# Designing a minibinder against a DUF6664 domain-containing protein

The target is a DUF6664 domain-containing protein from Eubacteriales.

Target sequence: MSEIKNFYKEYKDMFEEYLEDIIGNLKNKNEKYKQLQEQYYELLRKNRNLNWVLEGQNEGRNLNNYECKMLFKLIQIFYDMKEIEAKELFFLGGNEAYFYFKNMGILK

Starting binder sequence: DFDISIEERKELIKELIKEAFEVLNSDMGFSEKIYAFSFLTGMALLLAADNPELMKIYEEEIKKNQ

This is the structural model for those sequences.
Amino acid sequence: MSEIKNFYKEYKDMFEEYLEDIIGNLKNKNEKYKQLQEQYYELLRKNRNLNWVLEGQNEGRNLNNYECKMLFKLIQIFYDMKEIEAKELFFLGGNEAYFYFKNMGILK
Amino acid sequence: DFDISIEERKELIKELIKEAFEVLNSDMGFSEKIYAFSFLTGMALLLAADNPELMKIYEEEIKKNQ
């Protein structure tokens, strides 16, 4: 069993790409995620200064009270999206463990 | 049905859980950590689930590594 090989150890660069593709497809299979993503980008479109802050380019600018409130909303939406991403990845990892054992002939 | 002995299952459970927590402490990205942790603990759980003594070992190793 110490010789068990798996995707995440042997192919780290491809592993990162694989997980990015899984996350990138969430908008096509999870309606709540799609709605959150749409809300996120709509808020950014309406509040261009927040886009610059998130990219680290807002040197020398202050945010007014409204912009601070919108930034708070963006952060909340971001974490709501991350929660959905985490649940998907956790489920996928556990599910892949089952198929890994079946493919190795360890579990019938 | 597992094609390995109870003692081999016991040692694998311990190794898998140890590796899972090593993943959490690594330089891997957040997404990679979640997937790999779930994969490794999932394997350990599959090895332990049908045997109460192995389930105790699983639970003890989780607590030991927290």

All structures and outcomes here are computed estimates of interface quality, and none has been checked by experiment.

## E32→L and I34→Q

Replacing the binder's E32 with leucine and I34 with glutamine is predicted to be damaging, so the starting design remains the reference. Both sit in the binder's second helix. E32 lies against the target's F15, L19 and like-charged E16, whereas leucine touches K12 and L19. I34 packs against the target's A86, L89 and F90, and glutamine loses F90. A polar amide may suit that nonpolar patch poorly, though either replacement could be responsible.

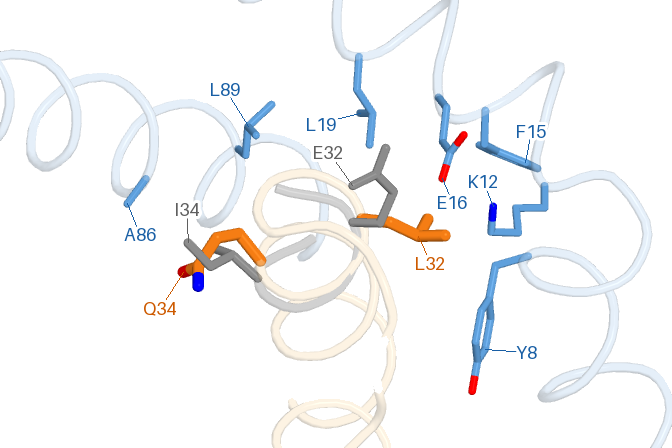
E32→L and I34→Q, with old side chains in gray, new ones in orange and target residues, including F15, E16, L19, A86 and L89, in blue. Throughout, dashed lines are the polar contacts of just the one model drawn; the text goes by what most predictions agree on, which may be fewer bonds.

## I34→K

On its own, I34→K is expected to hurt. The variant has no reliably modelled binding position, so the lysine's contacts are unknown. Putting a charge where isoleucine meets the target's A86, L89 and F90 is the likely problem, and the reference stays.

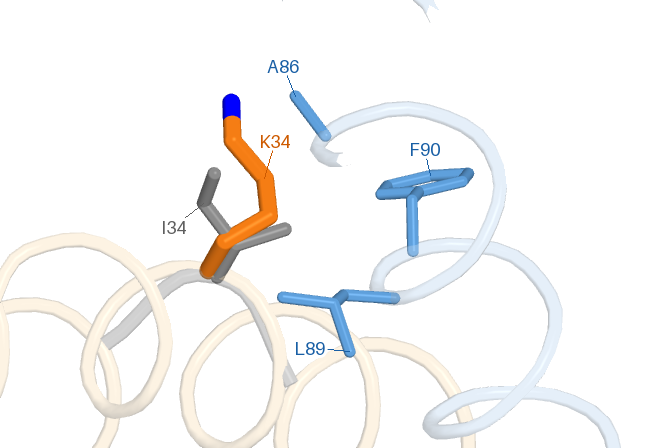
I34→K beside the target's A86, L89 and F90.

## Y35→S and F39→Y

Combining Y35→S with F39→Y in the second helix is predicted to be damaging. The binder's Y35 spans the target's F15, L19, L92, G93 and E96. Serine keeps only L19 and adds a hydrogen bond to the L89 backbone. At position 39, tyrosine retains the target's G93, E96 and A97 but leaves Y100, reaching N6, F7 and Y8 and hydrogen bonding to the K5 backbone. The new bonds may not repay the lost packing, and neither replacement is kept.

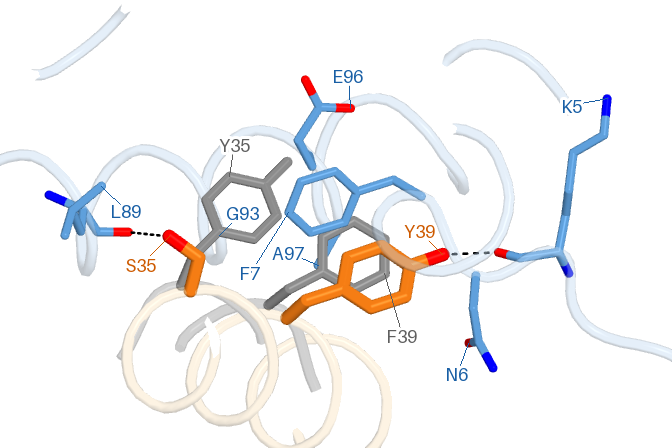
Y35→S and F39→Y with the target's K5, N6, F7, L89, G93, E96 and A97.

## G42→M

G42→M is predicted to be advantageous, and this variant becomes the reference. Glycine in the binder's second helix only grazes the target's A97, while methionine packs against both G94 and A97. Those small residues plausibly leave room for a flexible nonpolar side chain, and methionine also favors a helix more than glycine does. Nearby, the binder's M43 and L46 lose touch with A97, and its Y35 gains a hydrogen bond to the target's E96.

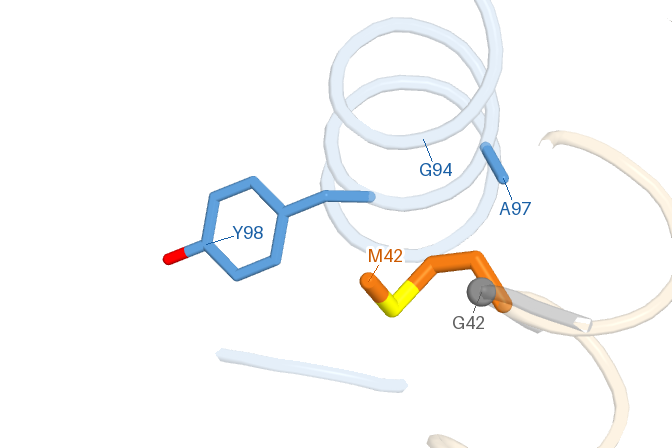
G42→M next to the target's G94, A97 and Y98.

## E32→K and L46→F

E32→K together with L46→F is expected to hurt badly, and both are dropped. Lysine might seem a natural partner for the target's E16, but the variant yields no trustworthy complex. Phenylalanine could be too bulky where the binder's L46 meets the target's Y98, F101 and L107, although the two effects cannot be separated.

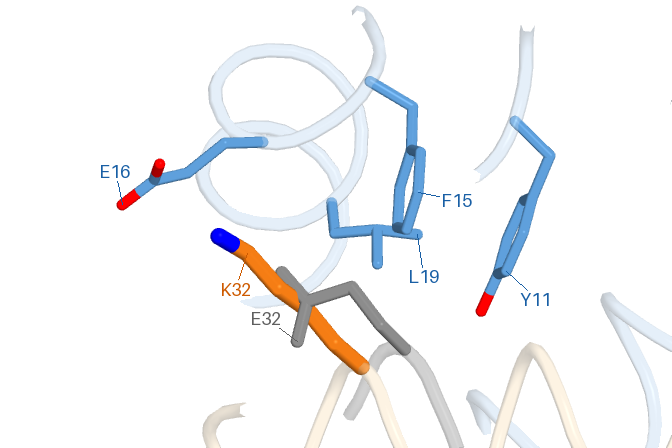
E32→K near the target's Y11, F15, E16 and L19.

## E19→D

Shortening the binder's E19 to aspartate is predicted to be tolerated, with no clear gain, so the reference is unchanged. This first-helix residue still touches the target's M1, and its hydrogen bond moves from the S2 backbone to that of M1. The binder's L16 loses contact with M1. Either acid seems able to find a partner at this end of the target.

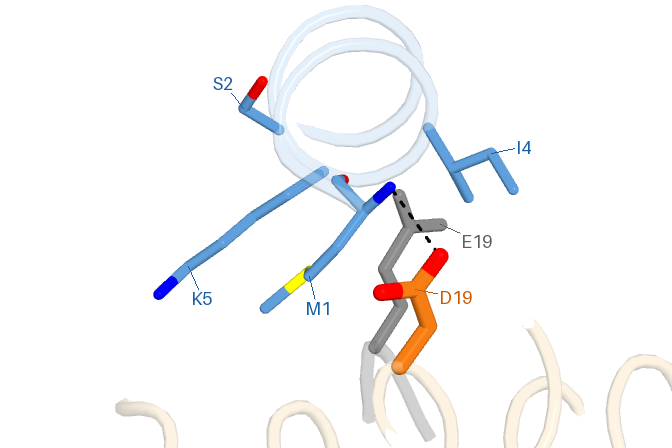
E19→D alongside the target's M1, S2, I4 and K5.

## E32→F

The prediction for E32→F is neutral, and glutamate stays. Phenylalanine packs against the target's Y8 instead of F15, E16 and L19, and the binder's L16 again loses the target's M1. Removing the like-charge pairing with E16 brings no net benefit, so that repulsion may be minor or offset by the lost contacts.

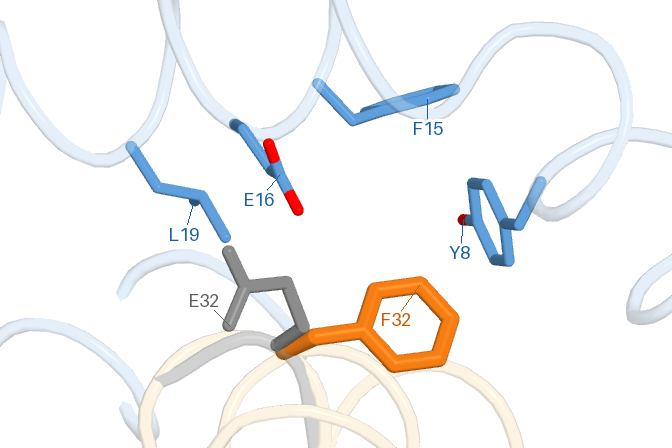
E32→F with the target's Y8, F15, E16 and L19.

## L16→I and Y35→G

The variant carrying L16→I and Y35→G is predicted to be severely damaging and is set aside. No dependable binding position emerges. The binder's L16, in the first helix, touches only the target's M1, whereas Y35 covers Y8, F15, L19, L92, G93 and E96. Stripping away that ring and putting glycine in a helix is the likelier cause, though it is not tested alone.

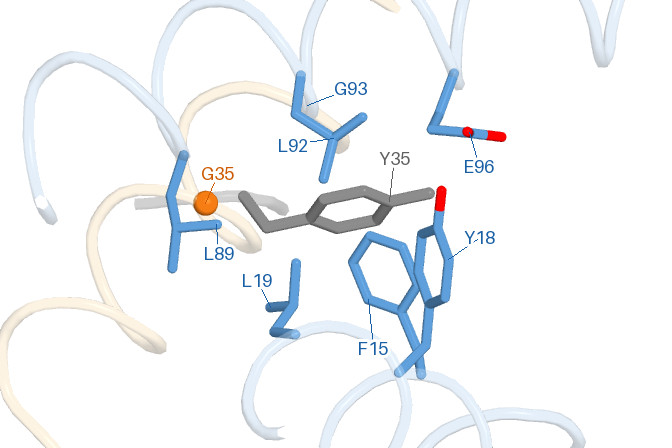
Y35→G amid the target's F15, Y18, L19, L92, G93 and E96.

## F2→Y

F2→Y, in the binder's opening loop, is predicted to be tolerated but is not adopted. Either ring rests on the target's I106, so the hydroxyl appears to add little. Elsewhere, the binder's E19 gains a hydrogen bond to the target's Y8, and its Y35 and F39 reach the target's F7, without changing the overall outcome.

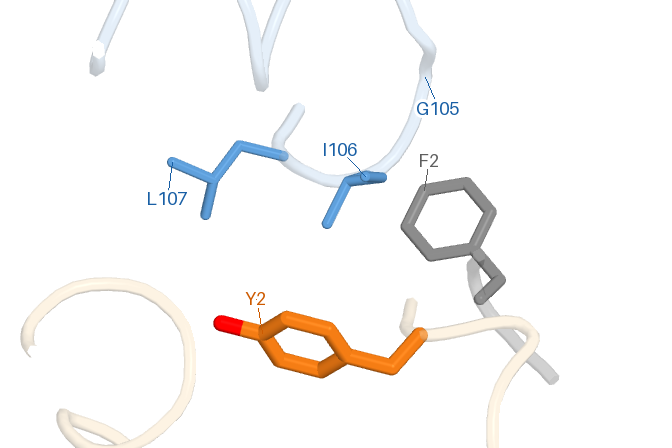
F2→Y by the target's G105, I106 and L107.

## E32→Y and I34→Y

Placing tyrosine at both E32 and I34 is expected to hurt greatly, and the reference holds. The binder's Y32 touches the target's Y8 and F15, while Y34 keeps A86 but loses L89 and F90. Since a similar ring is tolerated at position 32, suspicion falls on position 34, where tyrosine may fit less snugly than isoleucine.

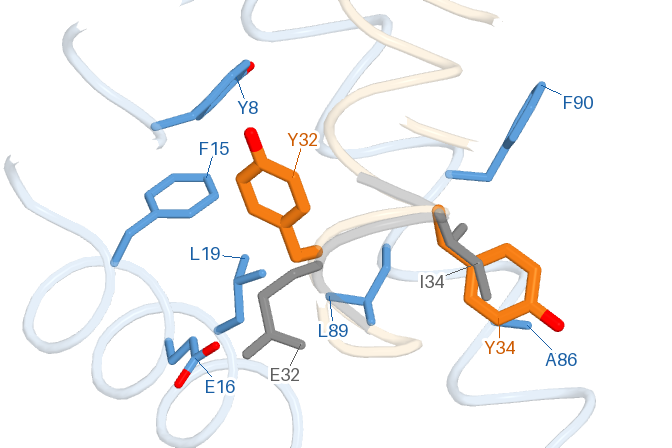
E32→Y and I34→Y with the target's Y8, F15, A86, L89 and F90.

## Y35→F

Y35→F is expected neither to help nor to hurt, so tyrosine remains. Phenylalanine gives up the hydrogen bond to the target's E96 and the contact with Y8. It still packs against F15, L19, L92, G93 and E96, and adds F7 and Y18. This suggests that the ring matters more than its hydroxyl.

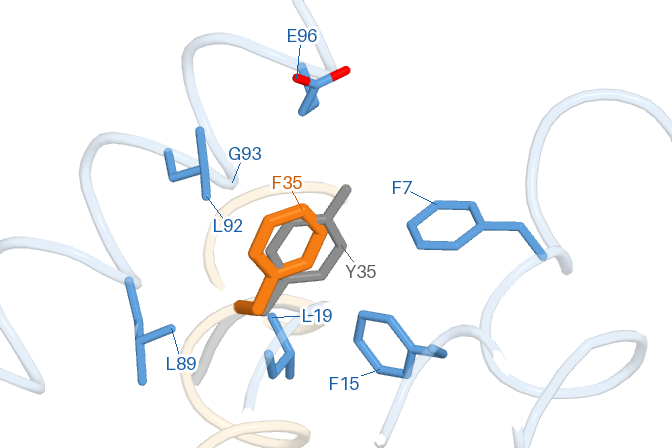
Y35→F among the target's F7, F15, L19, L92, G93 and E96.

## F39→L and M42→L

Leucine in place of both F39 and M42 is predicted to be highly damaging, and neither is retained. In the reference, the binder's F39 covers the target's G93, E96, A97 and Y100, while M42 lies over G94 and A97. The variant cannot be placed with confidence. Leucine may offer too little surface at position 39, or its branch may fit poorly at 42.

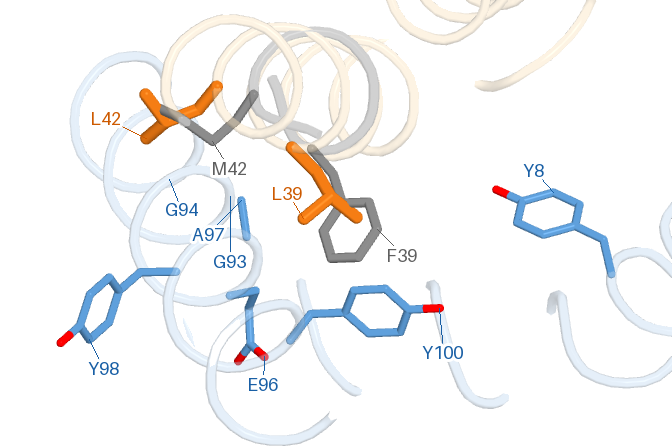
F39→L and M42→L facing the target's G93, G94, E96, A97 and Y100.

## N25→K and M43→L

N25→K with M43→L is expected to help, and both enter the reference. Position 25, in the binder's first helix, makes no consistent target contact before or after. In the second helix, M43 touches the target's I4, Y100 and F101, whereas leucine settles against A97 and F101. The binder's E19 also gains a hydrogen bond to the target's Y8 and a salt bridge with K9. Leucine may fit more neatly, but an indirect contribution from lysine cannot be excluded.

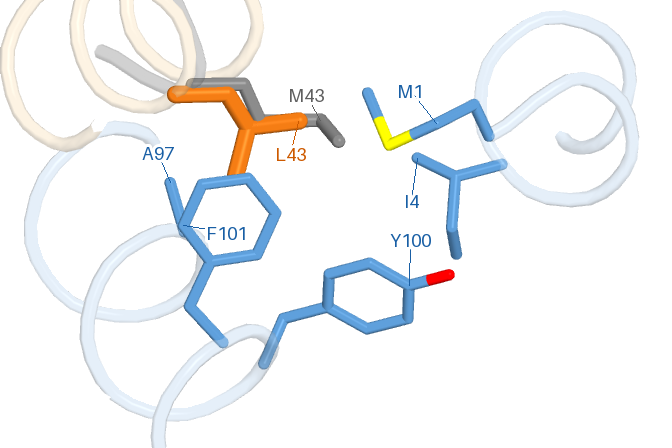
M43→L near the target's I4, A97, Y100 and F101.

## L46→I

L46→I is predicted to be damaging, so leucine stays. Isoleucine keeps the target's Y98 and F101 and adds L107. The binder's D1 and D3 gain backbone hydrogen bonds to the target's K108 and I106, respectively, while its F2 loses its packing against I106. These contacts do not explain the result. Isoleucine branches closer to the backbone, which may suit this second-helix position less well.

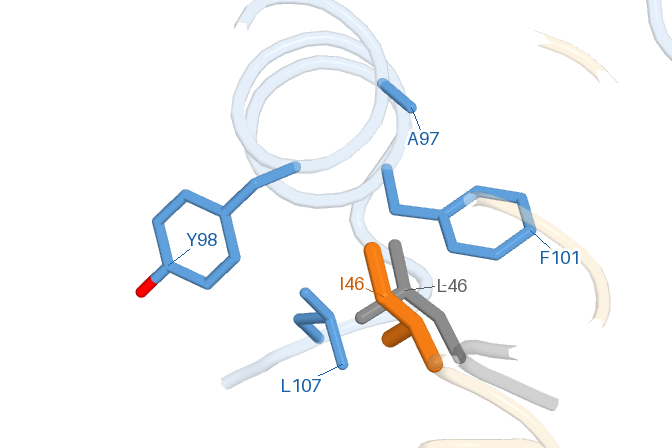
L46→I against the target's A97, Y98, F101 and L107.

## F2→N and Y35→M

Pairing F2→N with Y35→M is expected to hurt severely, leaving the reference as it is. No convincing complex is modelled. The binder loses both the ring that touches the target's I106 and L107 and the ring between F15, L19 and L92. Methionine is nonpolar but may be a poor substitute for a broad, flat side chain, and the loss at position 2 could also contribute.

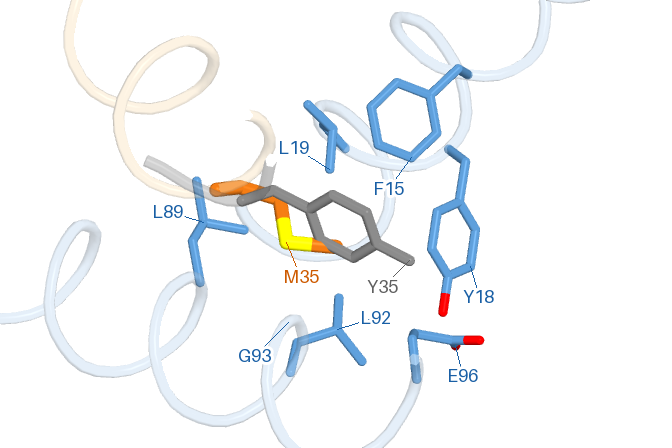
Y35→M with the target's F15, Y18, L19, L92, G93 and E96.

## Y35→T

By itself, Y35→T is predicted to be very damaging and is discarded. Threonine still touches the target's F15, L19 and L92, but loses G93 and E96, hydrogen bond included. Farther away, the binder's E19 loses its links to the target's Y8 and K9, and its F30 leaves A86. Because phenylalanine manages without the hydrogen bond, the missing ring is the more plausible cause.

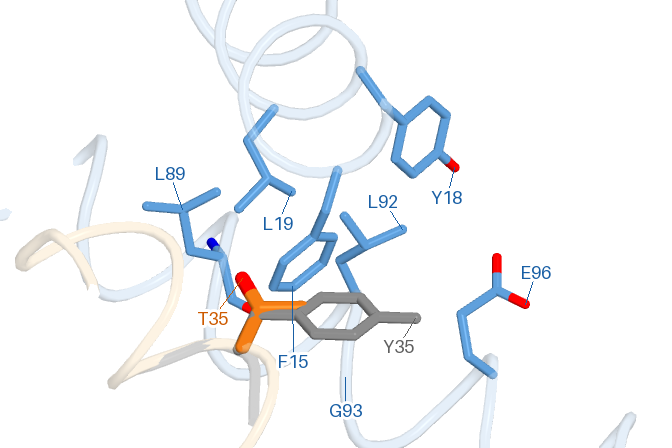
Y35→T beside the target's F15, L19, L92, G93 and E96.

## E32→K and M42→L

The prediction for E32→K plus M42→L is strongly damaging, and the reference stands. With no reliable placement, it is unclear how lysine would meet the target's E16, or leucine its G94 and A97. Each replacement has already appeared in another heavily damaged variant, which makes both suspect without isolating either.

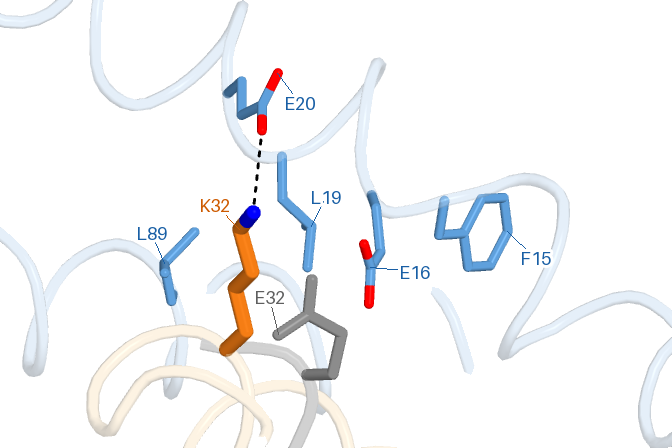
E32→K near the target's F15, E16, L19 and E20.

## D1→M and F39→W

D1→M combined with F39→W is predicted to be advantageous, and both join the reference. The binder's first residue only brushes the target's loop around I106 and L107, before and after. Tryptophan at position 39 keeps the target's E96, A97 and Y100, and picks up F7 in place of I4 and G93. Its larger ring may fill this space better, though the credit belongs to the pair.

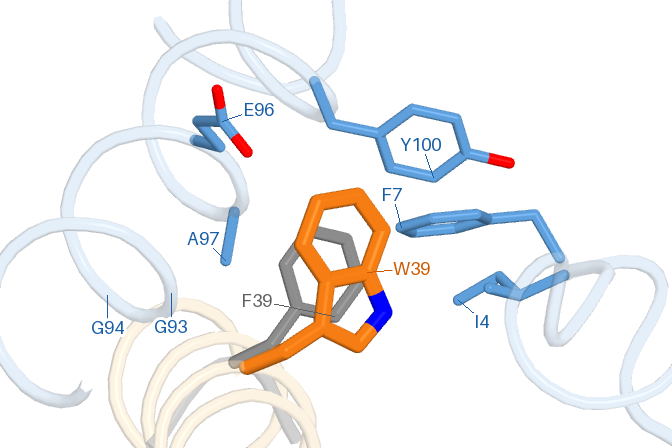
F39→W with the target's I4, F7, G93, E96, A97 and Y100.

## The resulting design

The best design carries D1→M, N25→K, F39→W, G42→M and M43→L. It is predicted to be far better than the start, with a confidently modelled interface.

Final binder sequence: MFDISIEERKELIKELIKEAFEVLKSDMGFSEKIYAFSWLTMLALLLAADNPELMKIYEEEIKKNQ

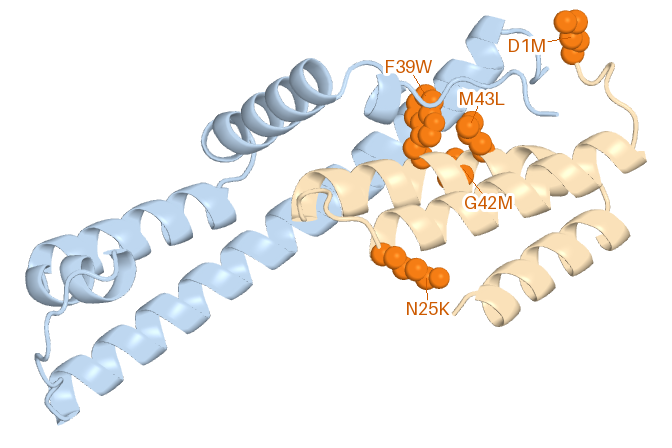
The whole final complex, with the target in pale blue, the binder in pale orange and side chains that differ from the start as orange spheres.

## What this target wants from a binder

The predictions favor a largely nonpolar face on the binder's second helix, laid along the target's helix from A86 to F101. Position 35 needs an aromatic ring, either tyrosine or phenylalanine, against the target's F15, L19 and L92. Position 34 does best with isoleucine against A86, L89 and F90, and position 46 with leucine against Y98 and F101. Methionine at 42 is favored over glycine for covering the target's G94 and A97. Tryptophan at 39 and leucine at 43 are also supported, though each arrives with a second replacement.

Polar contacts accompany this packing. The binder's S38 hydrogen bonds to the backbone of the target's F90 and G94, and its E19 engages the target's Y8 and K9. The edges appear more forgiving, accepting tyrosine at binder position 2, aspartate at 19 and phenylalanine at 32.

The predictions argue most directly against lysine at 34, threonine at 35 and isoleucine at 46. Other nonaromatic residues at 35, glutamine or tyrosine at 34, lysine at 32, leucine at 39 or 42 and phenylalanine at 46 also call for caution, although they are seen only in damaging pairs.